Interviewer: The target is a putative lumazine-binding protein from Bordetella trematum, possibly just one domain of it, and the binder is an antibody Fv.

Target: MNAHTQDFSDICDVLQHYFDGLYHGDLTRLAQVFHPQAVYATAVPHEPLILHMEAYFEIVKNRCSPAFKNEARIDEVLSIERVGPVTALAKVRCAIADKRFVDLLSLIRAGGRWQIMAKVFHYELEGGTVA

Starting antibody: VH: EVQLQESGPSLVKPSQTLSLTCSVTGDSISWFGWSWIRKFPGNKLEYMGYILGESITDYHPSLKSRISITRDTSKNQYYLQLNSVTTEDTATYYCASVSGEVWGAGTTVTVSS VL: DIVLTQSPATLSVTPGDSVSLSCRASQSVTNNLHWYQQKSHESPRLLIKYTSTRVSGIPSRFSGSGSGTDFTLSINSVETEDFGMYFCQQTYGNKHTFGGGTKLEIK

This is the structural model for those sequences.
Amino acid sequence: MNAHTQDFSDICDVLQHYFDGLYHGDLTRLAQVFHPQAVYATAVPHEPLILHMEAYFEIVKNRCSPAFKNEARIDEVLSIERVGPVTALAKVRCAIADKRFVDLLSLIRAGGRWQIMAKVFHYELEGGTVA
Amino acid sequence: EVQLQESGPSLVKPSQTLSLTCSVTGDSISWFGWSWIRKFPGNKLEYMGYILGESITDYHPSLKSRISITRDTSKNQYYLQLNSVTTEDTATYYCASVSGEVWGAGTTVTVSS
Amino acid sequence: DIVLTQSPATLSVTPGDSVSLSCRASQSVTNNLHWYQQKSHESPRLLIKYTSTRVSGIPSRFSGSGSGTDFTLSINSVETEDFGMYFCQQTYGNKHTFGGGTKLEIK
């Protein structure tokens, strides 16, 4: 197996831990795939929200997980693009409650590990009631 | 490579506070969380708790009233405090990454008069 | 709390035997079940993470299987260096617990 094939497999494993970590609210699983200095960012719905990992993990800790609510999973890898031996961009889809996310996950390889260095995302609400 | 080393007293009197330090050396910048585990006489392991980042902690329910795990990032250390110890706290104490991939060598603490 | 019950408590075997160690959870832990080896006077060593993923450097004779509440660590053709304690650990959600352990000893 060449280094190129192994890197895609390793990145897919990171993405699977990301999906499982979010679905179950599993902080220690997410901690294994996020770089400690990673950034969480979105400008949805109106103004930028930019968090470092501790603040993001507090959100995950304090919410009721999709798994606890028995929500359906819609996890999907849309693309993985590598840029040289230590840099990649993954585009993925997932859901939490009525939010439907498309995440742009920037990854770096350091210390023998692929880790998410930035999570920048958009979401749309599924369903709703016009009053 | 990341290495962990526990330090602290080997003997503590009942009712006192047990204080241990875990020193992290090597490339630790990519590691997010650290935990304390202990092994009792009789080969039983207990997960005591973890710290993620600076302040996100979770503790074993039976210890929650008397345990504290803290971190000093400038020293690359994290700490265990266990208040009001009894002889039942006699154990070998380990620090580890929360993934369980890296462990310290362990330090044996005896609680005795 | 999630209780992990390991069986048997002690397993006596001859080198070359193939063995299976059981870990049963009181409720589903999904795939969040991990296996450790601890030899006398050593720190625990992670063997298998997330039910079936062998950690780098762990011999291929170790494998894990199962899901939900029932998990198995298999050792194909036990070697003399394999004797010691084996623990399962669950990390479902943010709570972590260990099983009571299985001692693998020479017959």

What is the site like?

Designer: It is mostly helical, with nonpolar L27, A31, M53 and F57 among charged residues such as D20, R29 and E54, plus R113 and Q115 on a strand. Numbering is sequential along each chain, not an antibody scheme. All structures and binding changes here come from a model's assessment of predicted interfaces, not from measurement.

Interviewer: What does heavy S30Q/L52W/I56N do?

Designer: It gives a far poorer predicted binder, with no reliable placement on the target. Originally, heavy S30's backbone hydrogen-bonds to target R113 and Q115, while heavy L52 and I56 flank target F57. Bulky tryptophan and polar asparagine may spoil that packing, though no mutation is isolated.

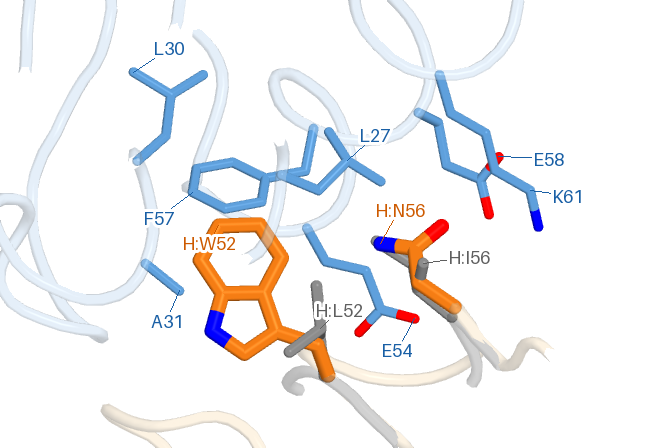
Heavy L52W/I56N overlaid on the earlier pose near target L27, E54 and F57, with old side chains gray, new ones orange and target residues blue. In every panel, a dashed line is a polar contact in that particular model; the text counts only contacts that most of the models share.

Interviewer: And heavy S30N/E54K with light N31D?

Designer: That is a better predicted binder and becomes the best design so far. In CDR-L1, light D31 turns a faint contact with target R29 into a salt bridge, despite nearby target D20. Heavy N30 adds a hydrogen bond to target H35. Heavy K54 keeps the backbone bond to target E54 and may relieve repulsion between the glutamates. The credit can't be divided.

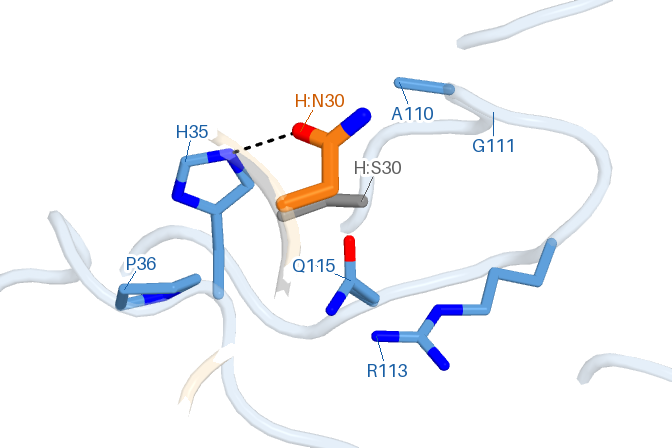
Heavy S30N with target H35, R113 and Q115.

Interviewer: What about light Y50T, in CDR-L2?

Designer: Predicted binding is poorer. The tyrosine lies against target H17 and R29 and hydrogen-bonds to Q32. Threonine, probably too short, only grazes H17 and R29 and misses Q32. Heavy T57 also loses its backbone bond to target K61.

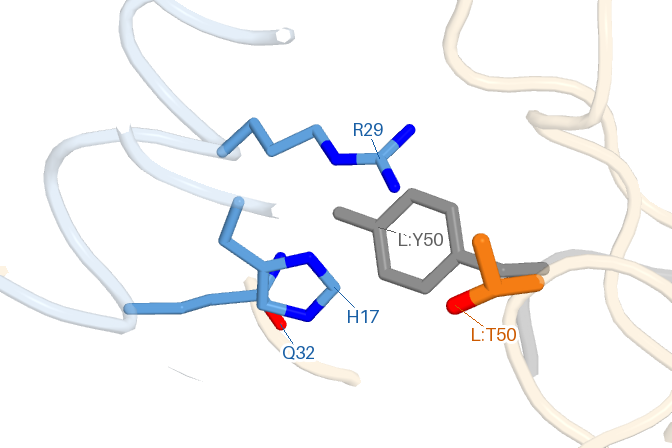
Light Y50T with target H17, R29 and Q32.

Interviewer: Heavy I29S, in CDR-H1?

Designer: This makes a better predicted binder, and it is carried forward. Isoleucine rests on target Q37, whereas serine just brushes H35 and P36. Heavy N30's side-chain hydrogen bond moves from target H35 to Q115, and light N32 gains one to target D26. The smaller residue may let the antibody settle differently.

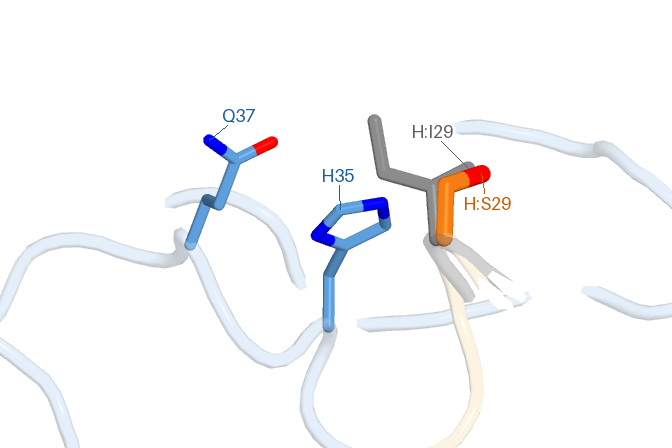
Heavy I29S with target H35 and Q37.

Interviewer: How does heavy N30M/I56H with light Y50R fare?

Designer: It is a much poorer predicted binder than the best design so far. There are new contacts: heavy M30 meets target A110 and G111, heavy H56 hydrogen-bonds to target E54 and E58, and light R50 pairs with target D20. But that arginine sits near the like-charged target R29 and misses Q32. The bonds from heavy 30 to target R113, light D31 to target R29 and light N32 to target D26 also disappear. These losses may outweigh the gains.

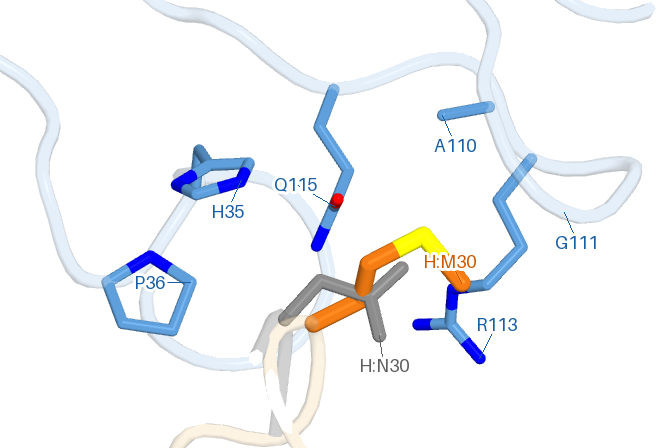
Heavy N30M with target A110, G111, R113 and Q115.

Interviewer: And light Y50R/N94D?

Designer: Again, a far poorer predicted binder. Light 94 has no lasting target contact before or after. Light R50 lies against target Q16 and H17, abandoning R29 and Q32, and light D31 and N32 lose the same bonds as last time. That recurrence suggests arginine disrupts this patch, though it never appears alone.

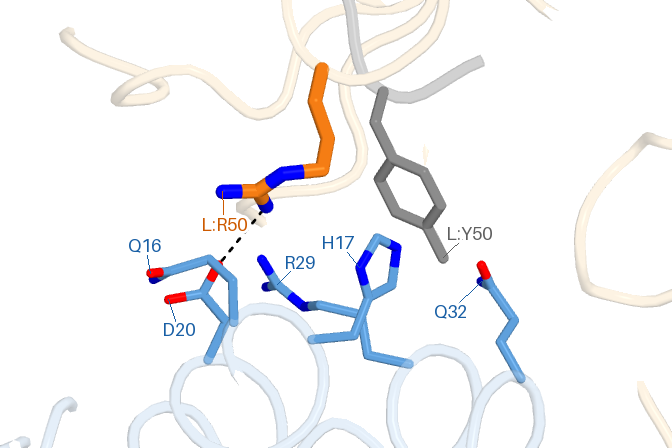
Light Y50R with target Q16, H17, R29 and Q32.

Interviewer: What happens with heavy W31G/K54S?

Designer: The result is a much poorer predicted binder. Heavy 31 makes only glancing contacts either way, and heavy S54 trades the backbone bond to target E54 for contact with M53. Heavy N30 loses its bonds to target R113 and Q115, although light N94 gains bonds to the target backbone. Glycine's flexibility may unsettle CDR-H1.

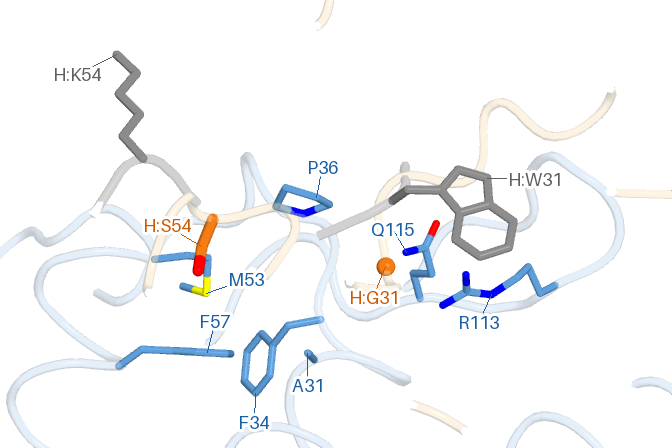
Heavy W31G/K54S with target P36, M53, R113 and Q115.

Interviewer: Heavy W31I with light T30V?

Designer: This pair yields a better predicted binder, now the best design so far. Light T30 skims target H24 and R29, while valine, with a methyl replacing the hydroxyl, nestles against H24. Heavy I31, like tryptophan, hardly reaches target P36 and R113, and heavy N30 loses its side-chain bond to target Q115. The valine's packing is a plausible but unisolated cause.

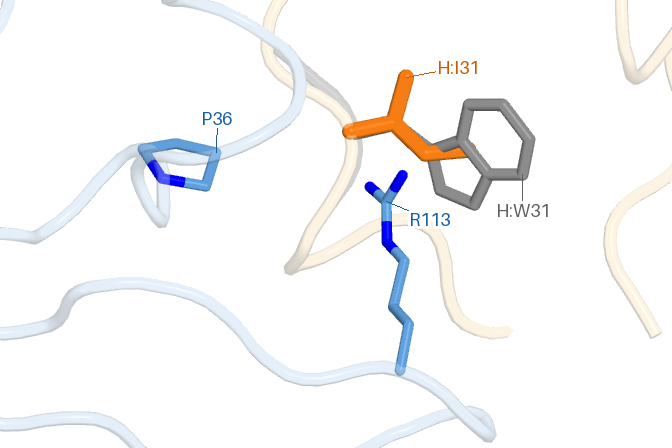
Heavy W31I with target P36 and R113.

Interviewer: What about heavy G53Y, in CDR-H2?

Designer: Predicted binding is far poorer. Glycine scarcely meets target E54, while tyrosine spreads across P36, M53, E54 and F57. However, heavy F32 loses target M53 and F57, picking up Q32, and heavy N30 loses its backbone bond to target Q115. The new ring seems to displace a well-seated one.

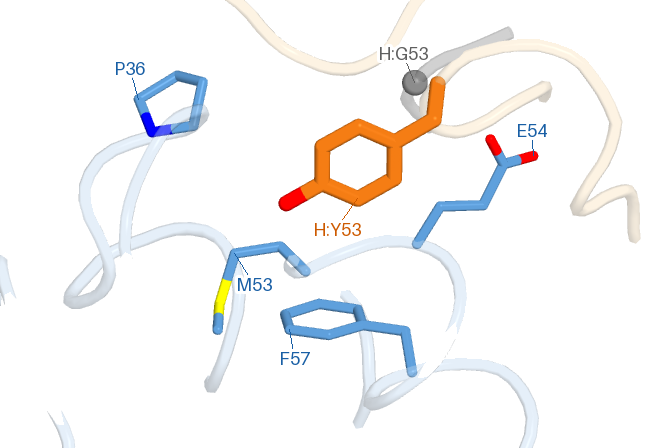
Heavy G53Y with target P36, M53, E54 and F57.

Interviewer: And heavy N30W/L52H with light Y50P?

Designer: A far poorer predicted binder, which the model cannot position confidently. Heavy N30's backbone bonds, heavy L52's packing on target L27, A31 and F57, and light Y50's hold around target R29 are all at stake. Polar histidine may suit the leucine's surroundings badly, and proline lacks tyrosine's reach, but the cause is unresolved.

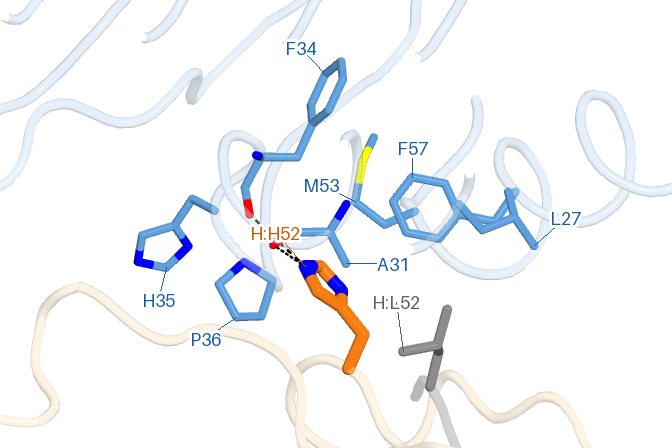
Heavy L52H with target L27, A31 and F57.

Interviewer: Light D31T/Y92L?

Designer: It is a comparable predicted binder and isn't kept. Light T31 gives up the salt bridge to target R29, but also removes an acid from beside target D20, so the effects may cancel. In CDR-L3, leucine rests on target H24 as tyrosine does.

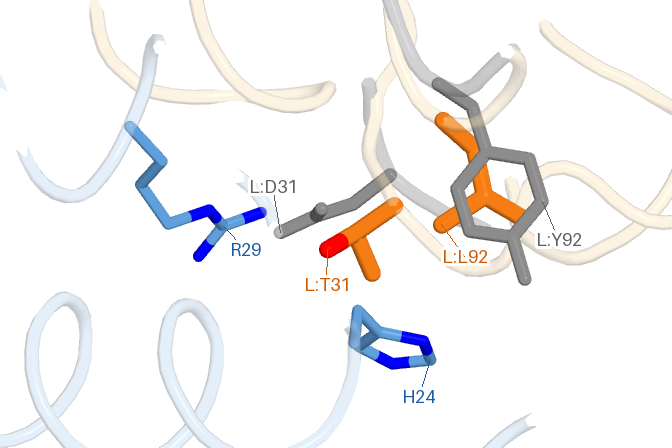
Light D31T/Y92L with target H24 and R29.

Interviewer: What if heavy N30S restores the original serine?

Designer: Predicted binding is essentially unchanged, so asparagine stays. Either residue bonds to target R113 and Q115 through its backbone, which probably explains the tolerance.

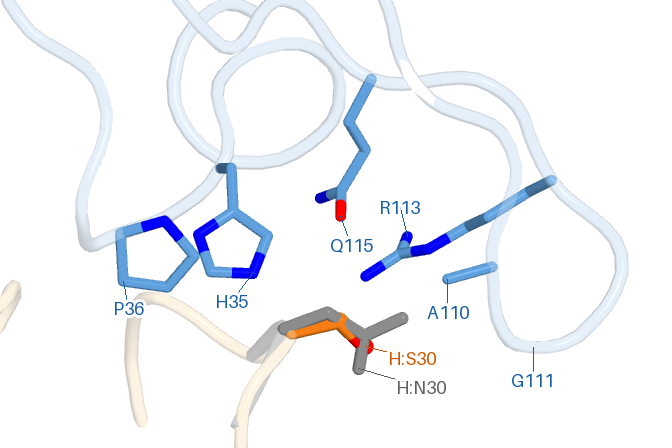
Heavy N30S with target R113 and Q115.

Interviewer: And heavy S55Y?

Designer: It is neither a better nor a poorer predicted binder, and serine remains. The backbone bond to target E54 persists, while ring packing on that glutamate replaces the side-chain hydrogen bond, apparently an even trade.

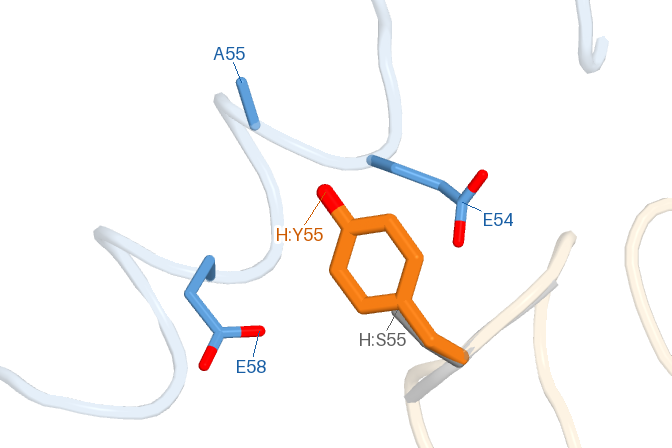
Heavy S55Y with target E54, A55 and E58.

Interviewer: How about heavy G53T/S55G?

Designer: That makes a much poorer predicted binder, with no dependable pose. Heavy G53 sits at the fringe of target E54, and heavy S55 hydrogen-bonds to it. As with tyrosine, a side chain at heavy 53 may crowd the interface or strain the loop, though losing the serine could contribute.

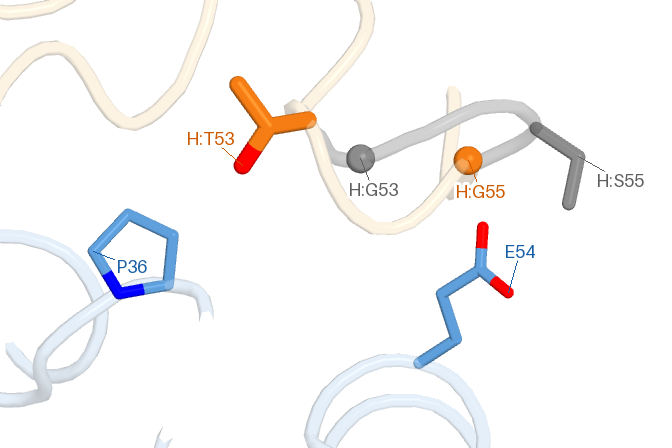
Heavy G53T/S55G with target P36 and E54.

Interviewer: Heavy F32V/L52R/K54R?

Designer: This too is a far poorer predicted binder, and its placement is uncertain. Heavy F32 and L52 normally cover target A31 and F57, with heavy K54's backbone bonded to target E54. Shrinking the ring and putting a charge against that nonpolar surface are likely culprits.

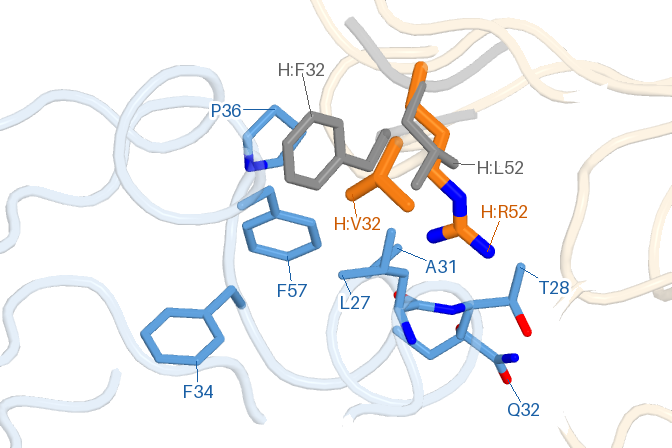
Heavy F32V/L52R overlaid on the earlier pose near target L27, A31, P36 and F57.

Interviewer: And heavy F32L/S55N?

Designer: Here we get a poorer predicted binder. Heavy N55 preserves serine's bonds to target E54. Heavy L32 keeps target A31, P36 and F57 but loses M53, so leucine's shorter reach is the likelier explanation.

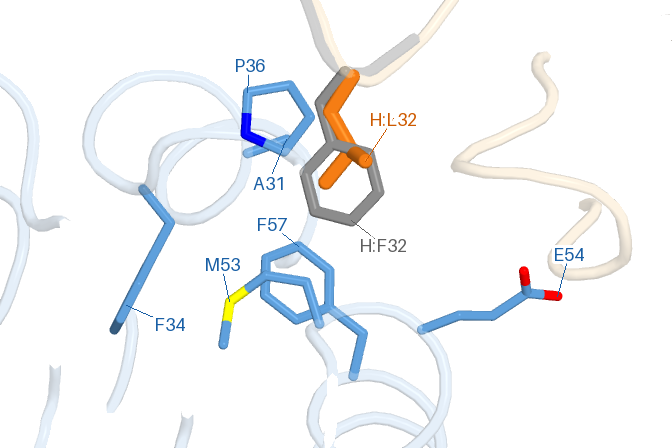
Heavy F32L with target A31, P36, M53 and F57.

Interviewer: Which design is best overall?

Designer: The one carrying heavy I29S/S30N/W31I/E54K and light T30V/N31D. It is a far better predicted binder than the start, with a confidently modelled interface.

Final antibody: VH: EVQLQESGPSLVKPSQTLSLTCSVTGDSSNIFGWSWIRKFPGNKLEYMGYILGKSITDYHPSLKSRISITRDTSKNQYYLQLNSVTTEDTATYYCASVSGEVWGAGTTVTVSS VL: DIVLTQSPATLSVTPGDSVSLSCRASQSVVDNLHWYQQKSHESPRLLIKYTSTRVSGIPSRFSGSGSGTDFTLSINSVETEDFGMYFCQQTYGNKHTFGGGTKLEIK

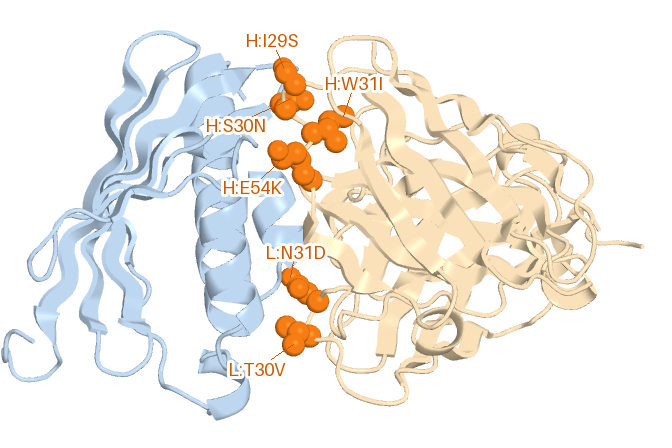
The final complex, with the target pale blue, the antibody pale orange and side chains differing from the start as orange spheres.

Interviewer: So what does this target want?

Designer: The predictions favor nonpolar packing around target F57, with phenylalanine at heavy 32, leucine at 52 and isoleucine at 56, though these last two were only changed alongside other positions. They favor tyrosine at light 50 spanning target H17, R29 and Q32, a small serine at heavy 29, and glycine at heavy 53.

Backbone bonds from heavy 30 to target R113 and Q115, and from heavy 54 and 55 to target E54, appear worth preserving. Heavy 30 accepts serine or asparagine, and heavy 55 serine or tyrosine. More tentatively, nonpolar side chains at light 30 and 92 suit target H24, lysine suits heavy 54, and the salt bridge from light 31 looks dispensable.

The predictions argue against shrinking heavy F32 or light Y50, arginine at light 50, bulky or polar replacements at heavy 52, and adding contacts that dislodge the existing ones.